Minibinder variants against an Enterobacterales DUF1795 domain-containing protein

The starting design is an 89-residue minibinder that lays its first strand along a DUF1795 domain-containing protein from Enterobacterales, with neighboring strands and a helix completing the interface. All structures and binding effects described here are inferred by computation, not observed in experiments.

Target sequence: MVQVSEPRCVFTEGSITLPAGYREQTVNILIAPSGPSLNISRDQLRPDEDFAAYLARQREVLQKGLRKYQALDEQPAVLGDDLFRGITLLSCYQPQKGQTLHQRQAVFPVSASIVLIFTLASSQALTEQDEAFFSACLSSYQHP

Starting binder: SDDDKDEKIKIVAVNIGSSEDKGKNALIAFEVEYTKKGEKKTFLALVLIDNGEISVKVFPLESVKNAKKTKKKIEKVILKMARRFLKNN

Modelled complex:
Amino acid sequence: MVQVSEPRCVFTEGSITLPAGYREQTVNILIAPSGPSLNISRDQLRPDEDFAAYLARQREVLQKGLRKYQALDEQPAVLGDDLFRGITLLSCYQPQKGQTLHQRQAVFPVSASIVLIFTLASSQALTEQDEAFFSACLSSYQHP
Amino acid sequence: SDDDKDEKIKIVAVNIGSSEDKGKNALIAFEVEYTKKGEKKTFLALVLIDNGEISVKVFPLESVKNAKKTKKKIEKVILKMARRFLKNN
Repeated sequence: MVQVSEPRCVFTEGSITLPAGYREQTVNILIAPSGPSLNISRDQLRPDEDFAAYLARQREVLQKGLRKYQALDEQPAVLGDDLFRGITLLSCYQPQKGQTLHQRQAVFPVSASIVLIFTLASSQALTEQDEAFFSACLSSYQHP
Repeated sequence: SDDDKDEKIKIVAVNIGSSEDKGKNALIAFEVEYTKKGEKKTFLALVLIDNGEISVKVFPLESVKNAKKTKKKIEKVILKMARRFLKNN
């Protein structure tokens, strides 16, 4: 008989037992006095959903949910020292009239059920320096 | 007025952490920059859509005077975006 440990809600200072019937969502927001916004989020693959199907589903969510959403570029991406392979996506949309948000996302299936997402965003078009900064952040990833 | 000109709410990042059932169950995080009289302050706005019911919670990520009034202004902007998300999914 295999015993399954109770799920944990893990955070920087420790963890607690995840209460029955609760869902947990974590976003790390990295704040700087200037420059683009950087955040790290998680999503889940559905049962029997491969990464390609996940990406198709997410593209539809973004297209329908974000005002004037445009996917501008999609390329393969690597996390850490070739630890995970995924996709990077350059996009823009207009969260408010008169404002355009530009973003570079990198999306990685890091387990059978978990997708790890890195987002660099700015109110101005991302520069080559911004893109290099983002790539360096991804390259710095280390497996726990 | 000059006060209105000096006050700006700017969405600087959006993260859709999950979205299910055509957007009826979703978690969306907004990073918000509030500017007044040249001073910039960062807020987090969390949107939970639970079976089609929207709730918004706004948190300053740094020390802010008169946060209650500012949170309500941000809440109004974020609710508009959340309603669009729900309607279009």

On the binder's first strand, I11, V14 and I16 rest against target P95, Y93 and V61 respectively, while N15 hydrogen bonds to target N39 and S41. On the binder's helix, M81 meets target P95, R84 lies against target R67, and F85 covers target V61 and G65. Substitutions always refer to the binder, and each variant is compared with the baseline, the best design up to that point.

1. G17L with R84Y is expected to give a stronger binder, and becomes the baseline. On the first strand, glycine hardly engages the target, whereas leucine lies against target Q25 and V27 and makes a backbone hydrogen bond to Q25. On the helix, tyrosine keeps the contact with target R67 and adds G65. Added packing and the removal of a positive charge beside an arginine may both help, despite lost hydrogen bonds from binder N15 to target S41 and binder N88 to target K64.

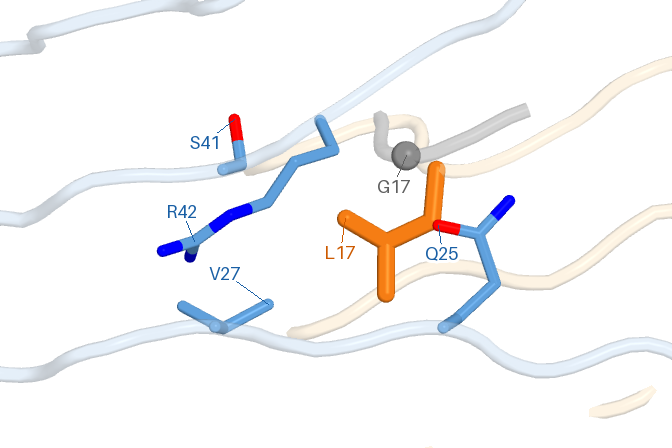
G17L near target Q25, V27, S41 and R42, with the old side chain gray, the new one orange and target residues blue. Here and below, any dashes link polar atoms that lie close in one sampled model; a bond that most other predictions lack is treated as absent in the text.

2. E20K is expected to make a weaker binder and is dropped. Binder E20, on the first strand, forms a salt bridge with R46 in a target loop. Lysine has the same charge as that arginine and finds no lasting partner, which probably explains the loss.

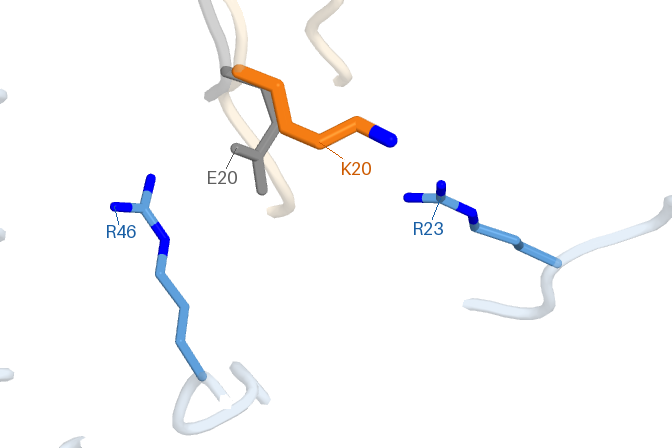
E20K near target R23 and R46.

3. With N15I and F85M, predicted binding is about the same, and the baseline stays. Isoleucine trades the hydrogen bond to target N39 for packing against V27 and N39. Methionine keeps target G65 but loses V61, and binder I16 loses target V61 and L66. Binder I11 gains a backbone hydrogen bond to target Q96, so gains and losses may cancel.

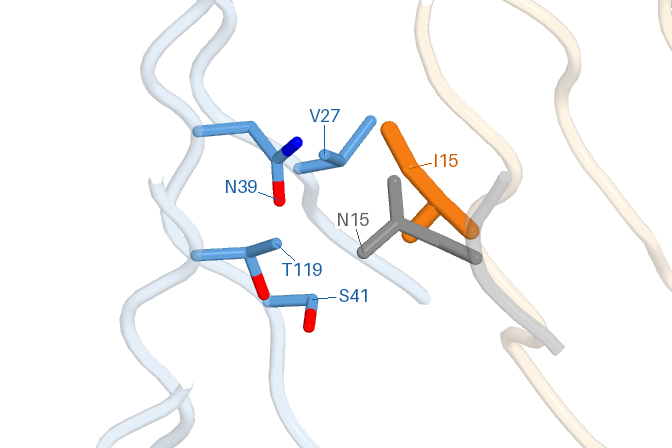
N15I with target V27, N39, S41 and T119.

4. The V14F, L17H variant is expected to be a weaker binder and is set aside. On the first strand, F14 reaches beyond target Y93 to L62, L66 and Q103, while H17 keeps leucine's contacts. However, binder I11, I16 and E20 lose their contacts with target Q96, L66 and R46 respectively. The bulkier ring at 14 may displace its neighbors, or the more polar histidine may suit target V27 less well.

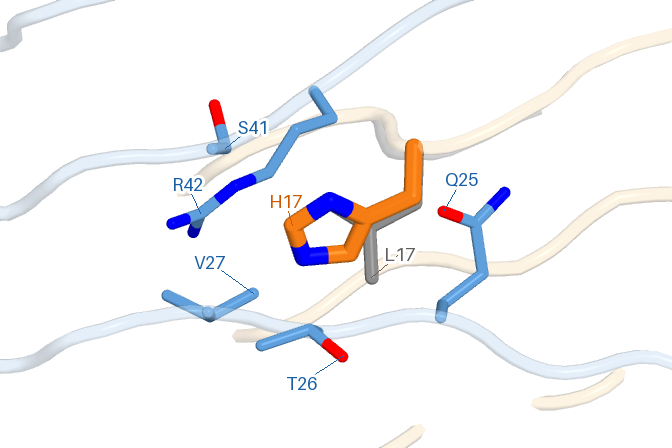
L17H beside target Q25, T26, V27, S41 and R42.

5. E31D is expected to yield a weaker binder, so the second strand keeps its glutamate. Aspartate preserves the hydrogen bond to target S37 and adds one to N39, but the salt bridge from binder E20 to target R46 disappears. The shorter side chain may reach its partners at some cost to the fit elsewhere.

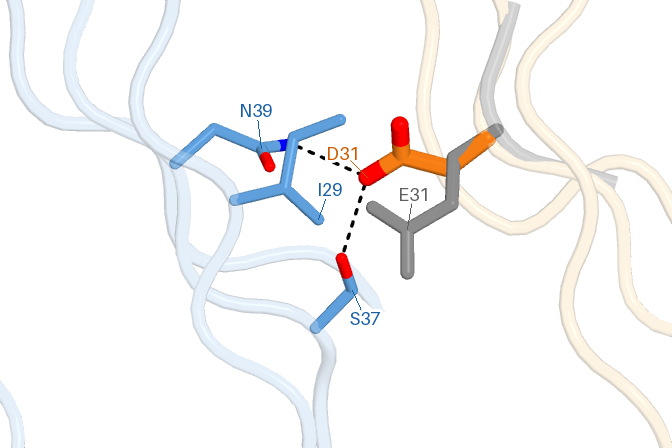
E31D with target I29, S37 and N39.

6. Combining L17G and V32L is expected to give a weaker binder, and neither is kept. Glycine gives up the packing against target Q25 and V27 along with the backbone hydrogen bond, and binder E20 loses its salt bridge. Position 32 has no consistent target contact in either form, making the missing leucine the likelier cause, though an effect of L32 within the binder remains possible.

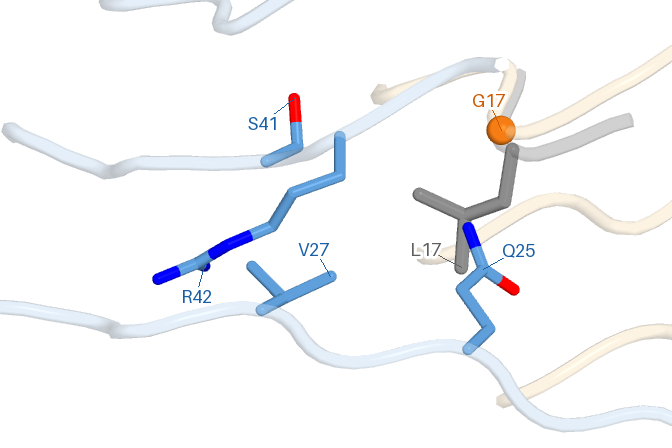
L17G near target Q25, V27, S41 and R42.

7. The I16S variant is expected to be a much weaker binder and is discarded. Isoleucine sits against V61 on the target's helix and L66 in the loop that follows. Small, polar serine holds neither, and the binder's E20 salt bridge also goes. This hydrophobic patch appears to need a nonpolar side chain over it.

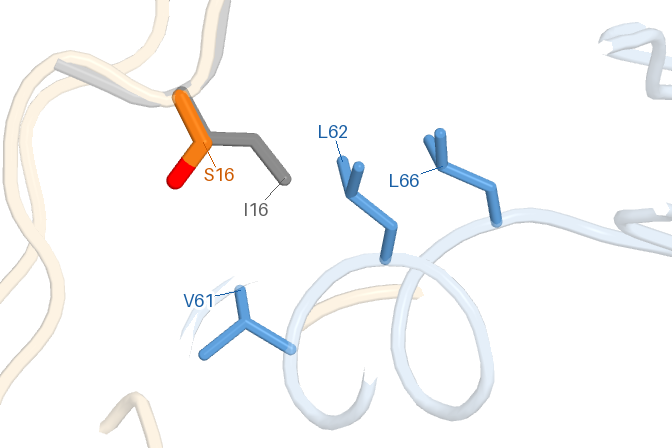
I16S beside target V61, L62 and L66.

8. N15Y plus I16M is expected to make a weaker binder, leaving the baseline unchanged. Tyrosine lies against target I29 and N39 but lacks asparagine's hydrogen bond. Methionine only grazes target L62, where isoleucine covers V61 and L66. Shape may therefore matter at 16 as well as hydrophobicity, although either substitution could be responsible.

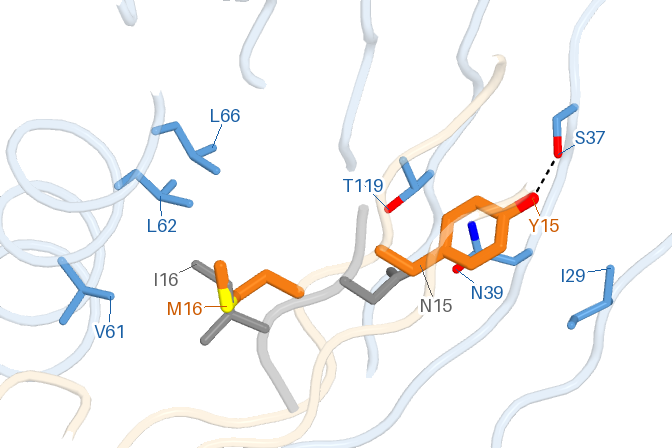
N15Y and I16M with target I29, N39, V61, L62 and L66.

9. With L17A alone, the design is expected to be a weaker binder, and leucine stays. Alanine retains both the backbone hydrogen bond and the packing with target Q25, but falls short of V27. This suggests that leucine's longer side chain contributes beyond what the backbone provides.

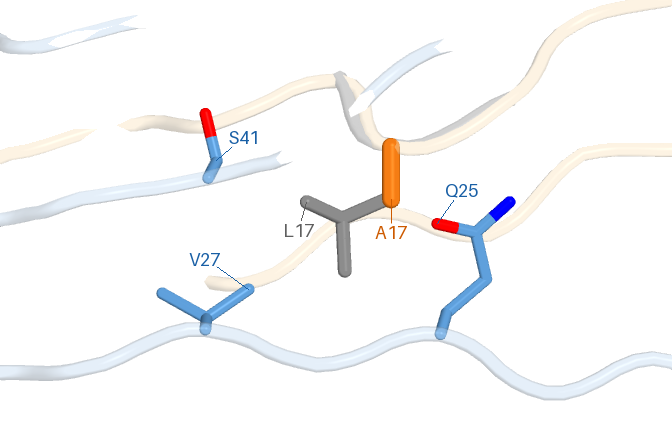
L17A near target Q25, V27 and S41.

10. L17F with L44F is expected to produce a weaker binder and is not carried forward. F17 touches target Q25, V27 and now S41, but loses the backbone hydrogen bond to Q25. On the third strand, F44 meets target I29 just as leucine does. The ring at 17 may hold the backbone away from its partner, though its effect is not separated from that of F44.

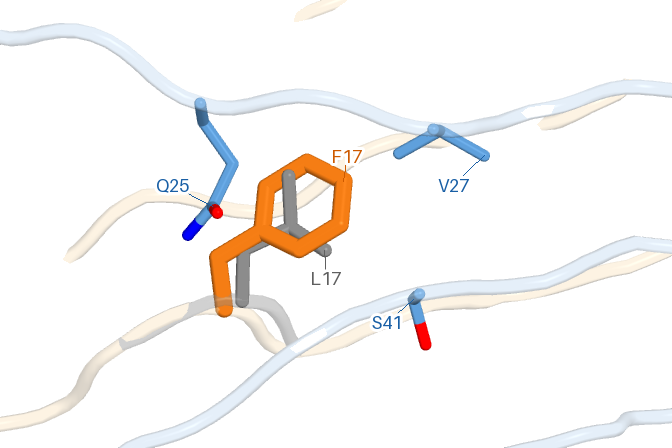
L17F beside target Q25, V27 and S41.

11. E20K together with M81F is expected to bind about as well as the baseline, which is retained. Lysine again forfeits the salt bridge to target R46. On the helix, phenylalanine keeps methionine's contact with target P95 and also reaches L66, while binder I11 gains a backbone hydrogen bond to target Q96. Since E20K alone is unfavorable, M81F appears to compensate.

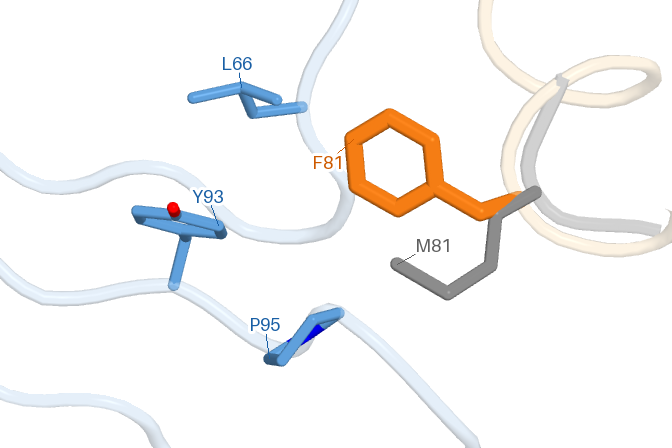
M81F with target L66, Y93 and P95.

12. The variant carrying I9V, L44I, Y84R and F85N is expected to be a much weaker binder and is dropped. It cannot be placed reliably on the target, so its contacts are unknown. In the baseline, I9 hydrogen bonds through the backbone to target Q96, L44 meets target I29, and the rings at 84 and 85 cover target V61, G65 and R67. Losing both rings is a plausible cause.

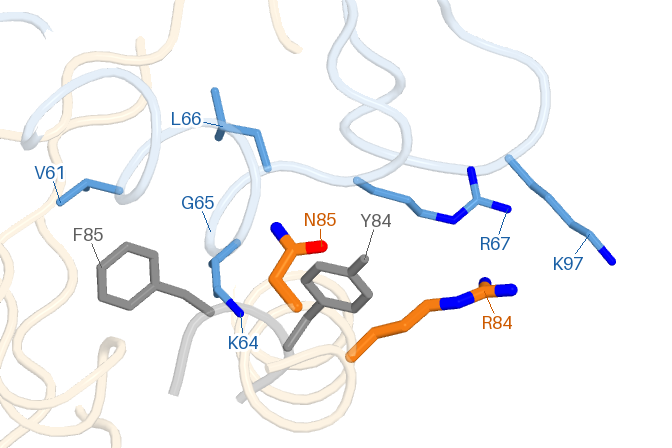
Y84R and F85N with target V61, K64, G65, L66 and R67.

13. K10T, V12I, V56I and M81F together are expected to give a stronger binder, which becomes the baseline. F81 again spans target L66 and P95. T10 keeps target Q99 but loses S123, position 12 still only brushes the target, and position 56, on the fourth strand, has no stable contact before or after. Binder V14 gains target L101 and binder N89 hydrogen bonds to the backbone of target V61, although some contacts lapse, including binder I16 with V61. Variant 11 hints that F81 contributes, but the gain here belongs to the whole set.

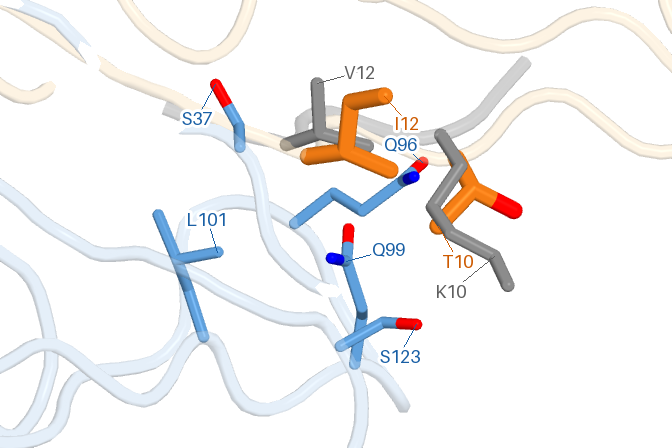
K10T and V12I near target S37, Q96, Q99, L101 and S123.

14. With T10I, E20N, F81M and Y84R, the design is expected to be a much weaker binder, and none is kept. I10 loosens the contact with target Q99, neutral N20 cannot form the salt bridge to target R46, and M81 no longer reaches target L66. R84 loses target G65 and L66 and brings a positive charge close to R67. These packing and charge penalties probably add up.

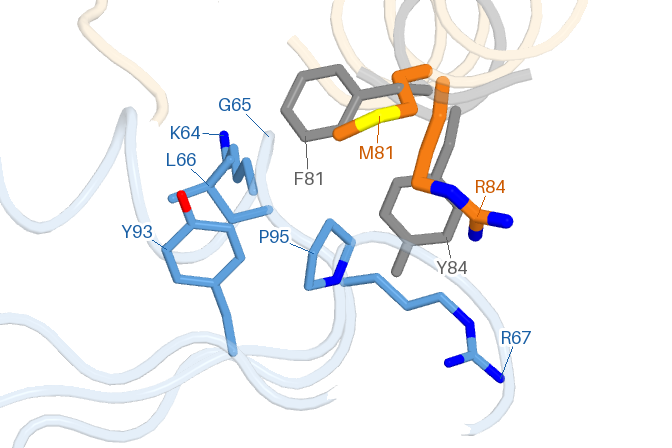
Y84R and F81M with target G65, L66, R67, Y93 and P95.

15. N89G is expected to leave binding about unchanged, so the baseline stands. The binder's last residue loses its hydrogen bond to the backbone of target V61 and only skims K64 and G65, while binder I16 regains target V61. The terminal hydrogen bond seems either minor or readily offset.

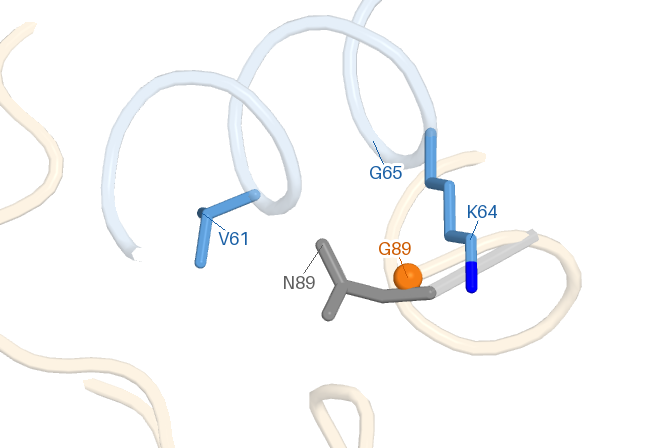
N89G near target V61, K64 and G65.

16. Pairing L27I with F85I is expected to make a much weaker binder, and both are discarded. On the second strand, L27 rests against target Q25, but I27 only grazes target R23. I85 loses target V61 and scarcely reaches G65, and binder Y84 and N89 also lose contacts nearby. A flat ring probably fits over the target's glycine better than a branched side chain, though L27I may share the blame.

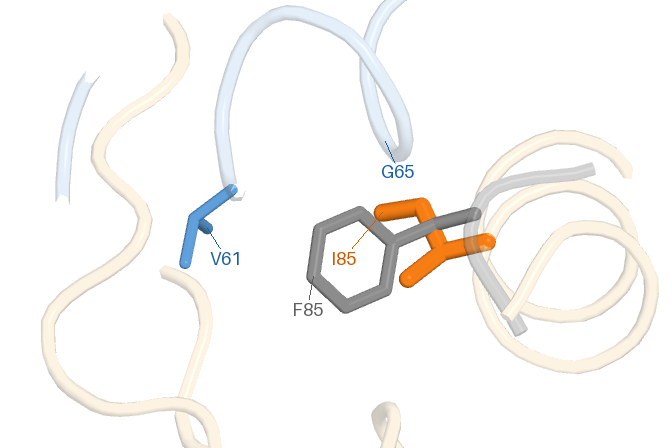
F85I beside target V61 and G65.

17. The I11S, L17Y, L27N, Y84Q variant is expected to be a much weaker binder and is set aside. No dependable bound arrangement emerges, so new contacts cannot explain the result. The replaced side chains cover target P95 (I11), V27 (L17), Q25 (L27) and G65 to R67 (Y84). Making them all more polar plausibly removes too much packing at once.

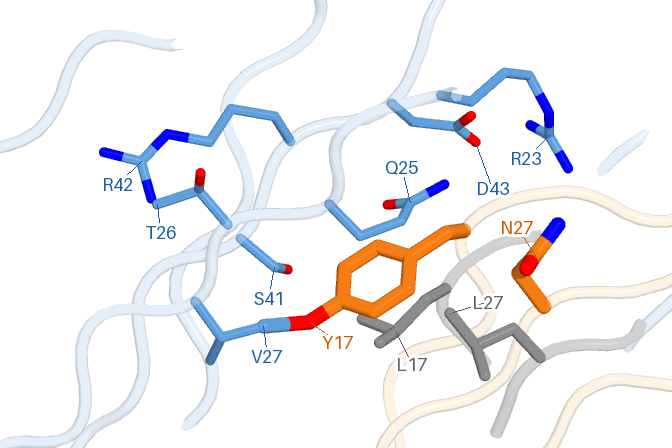
L17Y and L27N with target R23, Q25, V27, S41 and D43.

18. I12L is expected to give a stronger binder and becomes the baseline. Both side chains make only glancing contact with target S37, L101 and A121, so local contacts do not explain the gain. Elsewhere, binder S18 and E31 gain hydrogen bonds to target R23 and N39, and binder V77 meets target Q96, while binder T10, V14 and L17 lose target Q99, L101 and V27 respectively. Leucine may let the strand settle differently.

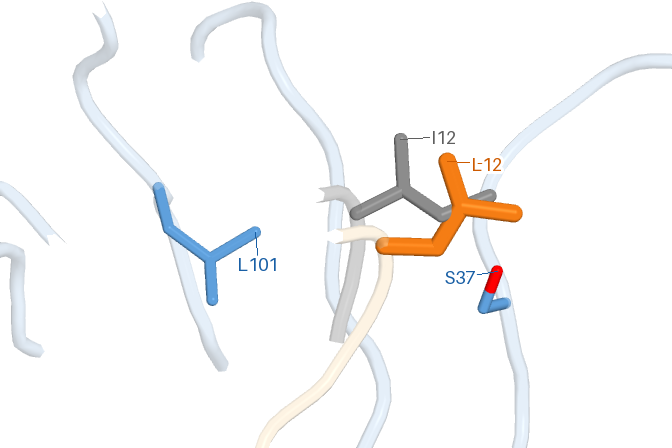
I12L near target S37 and L101.

Variant 18 is the best design overall. It differs from the start by K10T, V12L, G17L, V56I, M81F and R84Y, has a confidently predicted interface, and is expected to be a much stronger binder than the starting design.

Final binder: SDDDKDEKITILAVNILSSEDKGKNALIAFEVEYTKKGEKKTFLALVLIDNGEISIKVFPLESVKNAKKTKKKIEKVILKFARYFLKNN

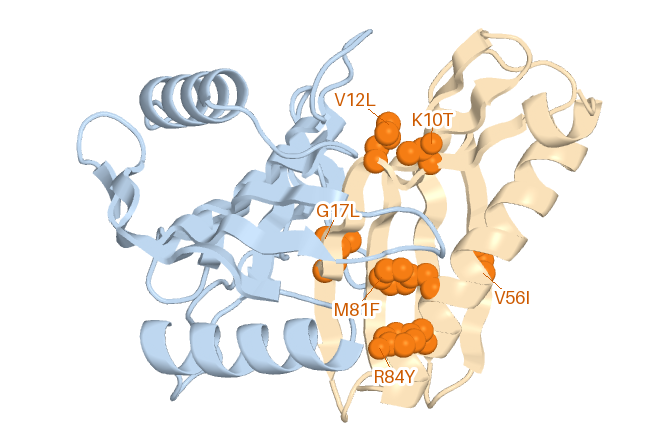
The final complex, with the target pale blue, the binder pale orange and side chains that differ from the start as orange spheres.

Against this target, the predictions favor a first strand with medium-sized aliphatic side chains: leucine at 12 and 17, and isoleucine at 16. Serine at 16 is especially costly, even though I16 is not a steady contact in the final model. Variants with smaller or aromatic residues at 17 all fare worse, although only alanine is tested alone. Among polar contacts, the predictions favor glutamate at 20 opposite target R46, and glutamate over aspartate at 31 beside target S37 and N39.

On the binder's helix, they favor aromatic residues, mostly on evidence from combined substitutions: F81 against target L66 and P95, Y84 along target G65 to R67, and F85 over target V61 and G65. The binder's last residue tolerates glycine. The predictions argue against positive charge facing target R46 or R67, against polar replacements at the main packing positions, and against added bulk that gains local contacts while disrupting the strand's existing ones.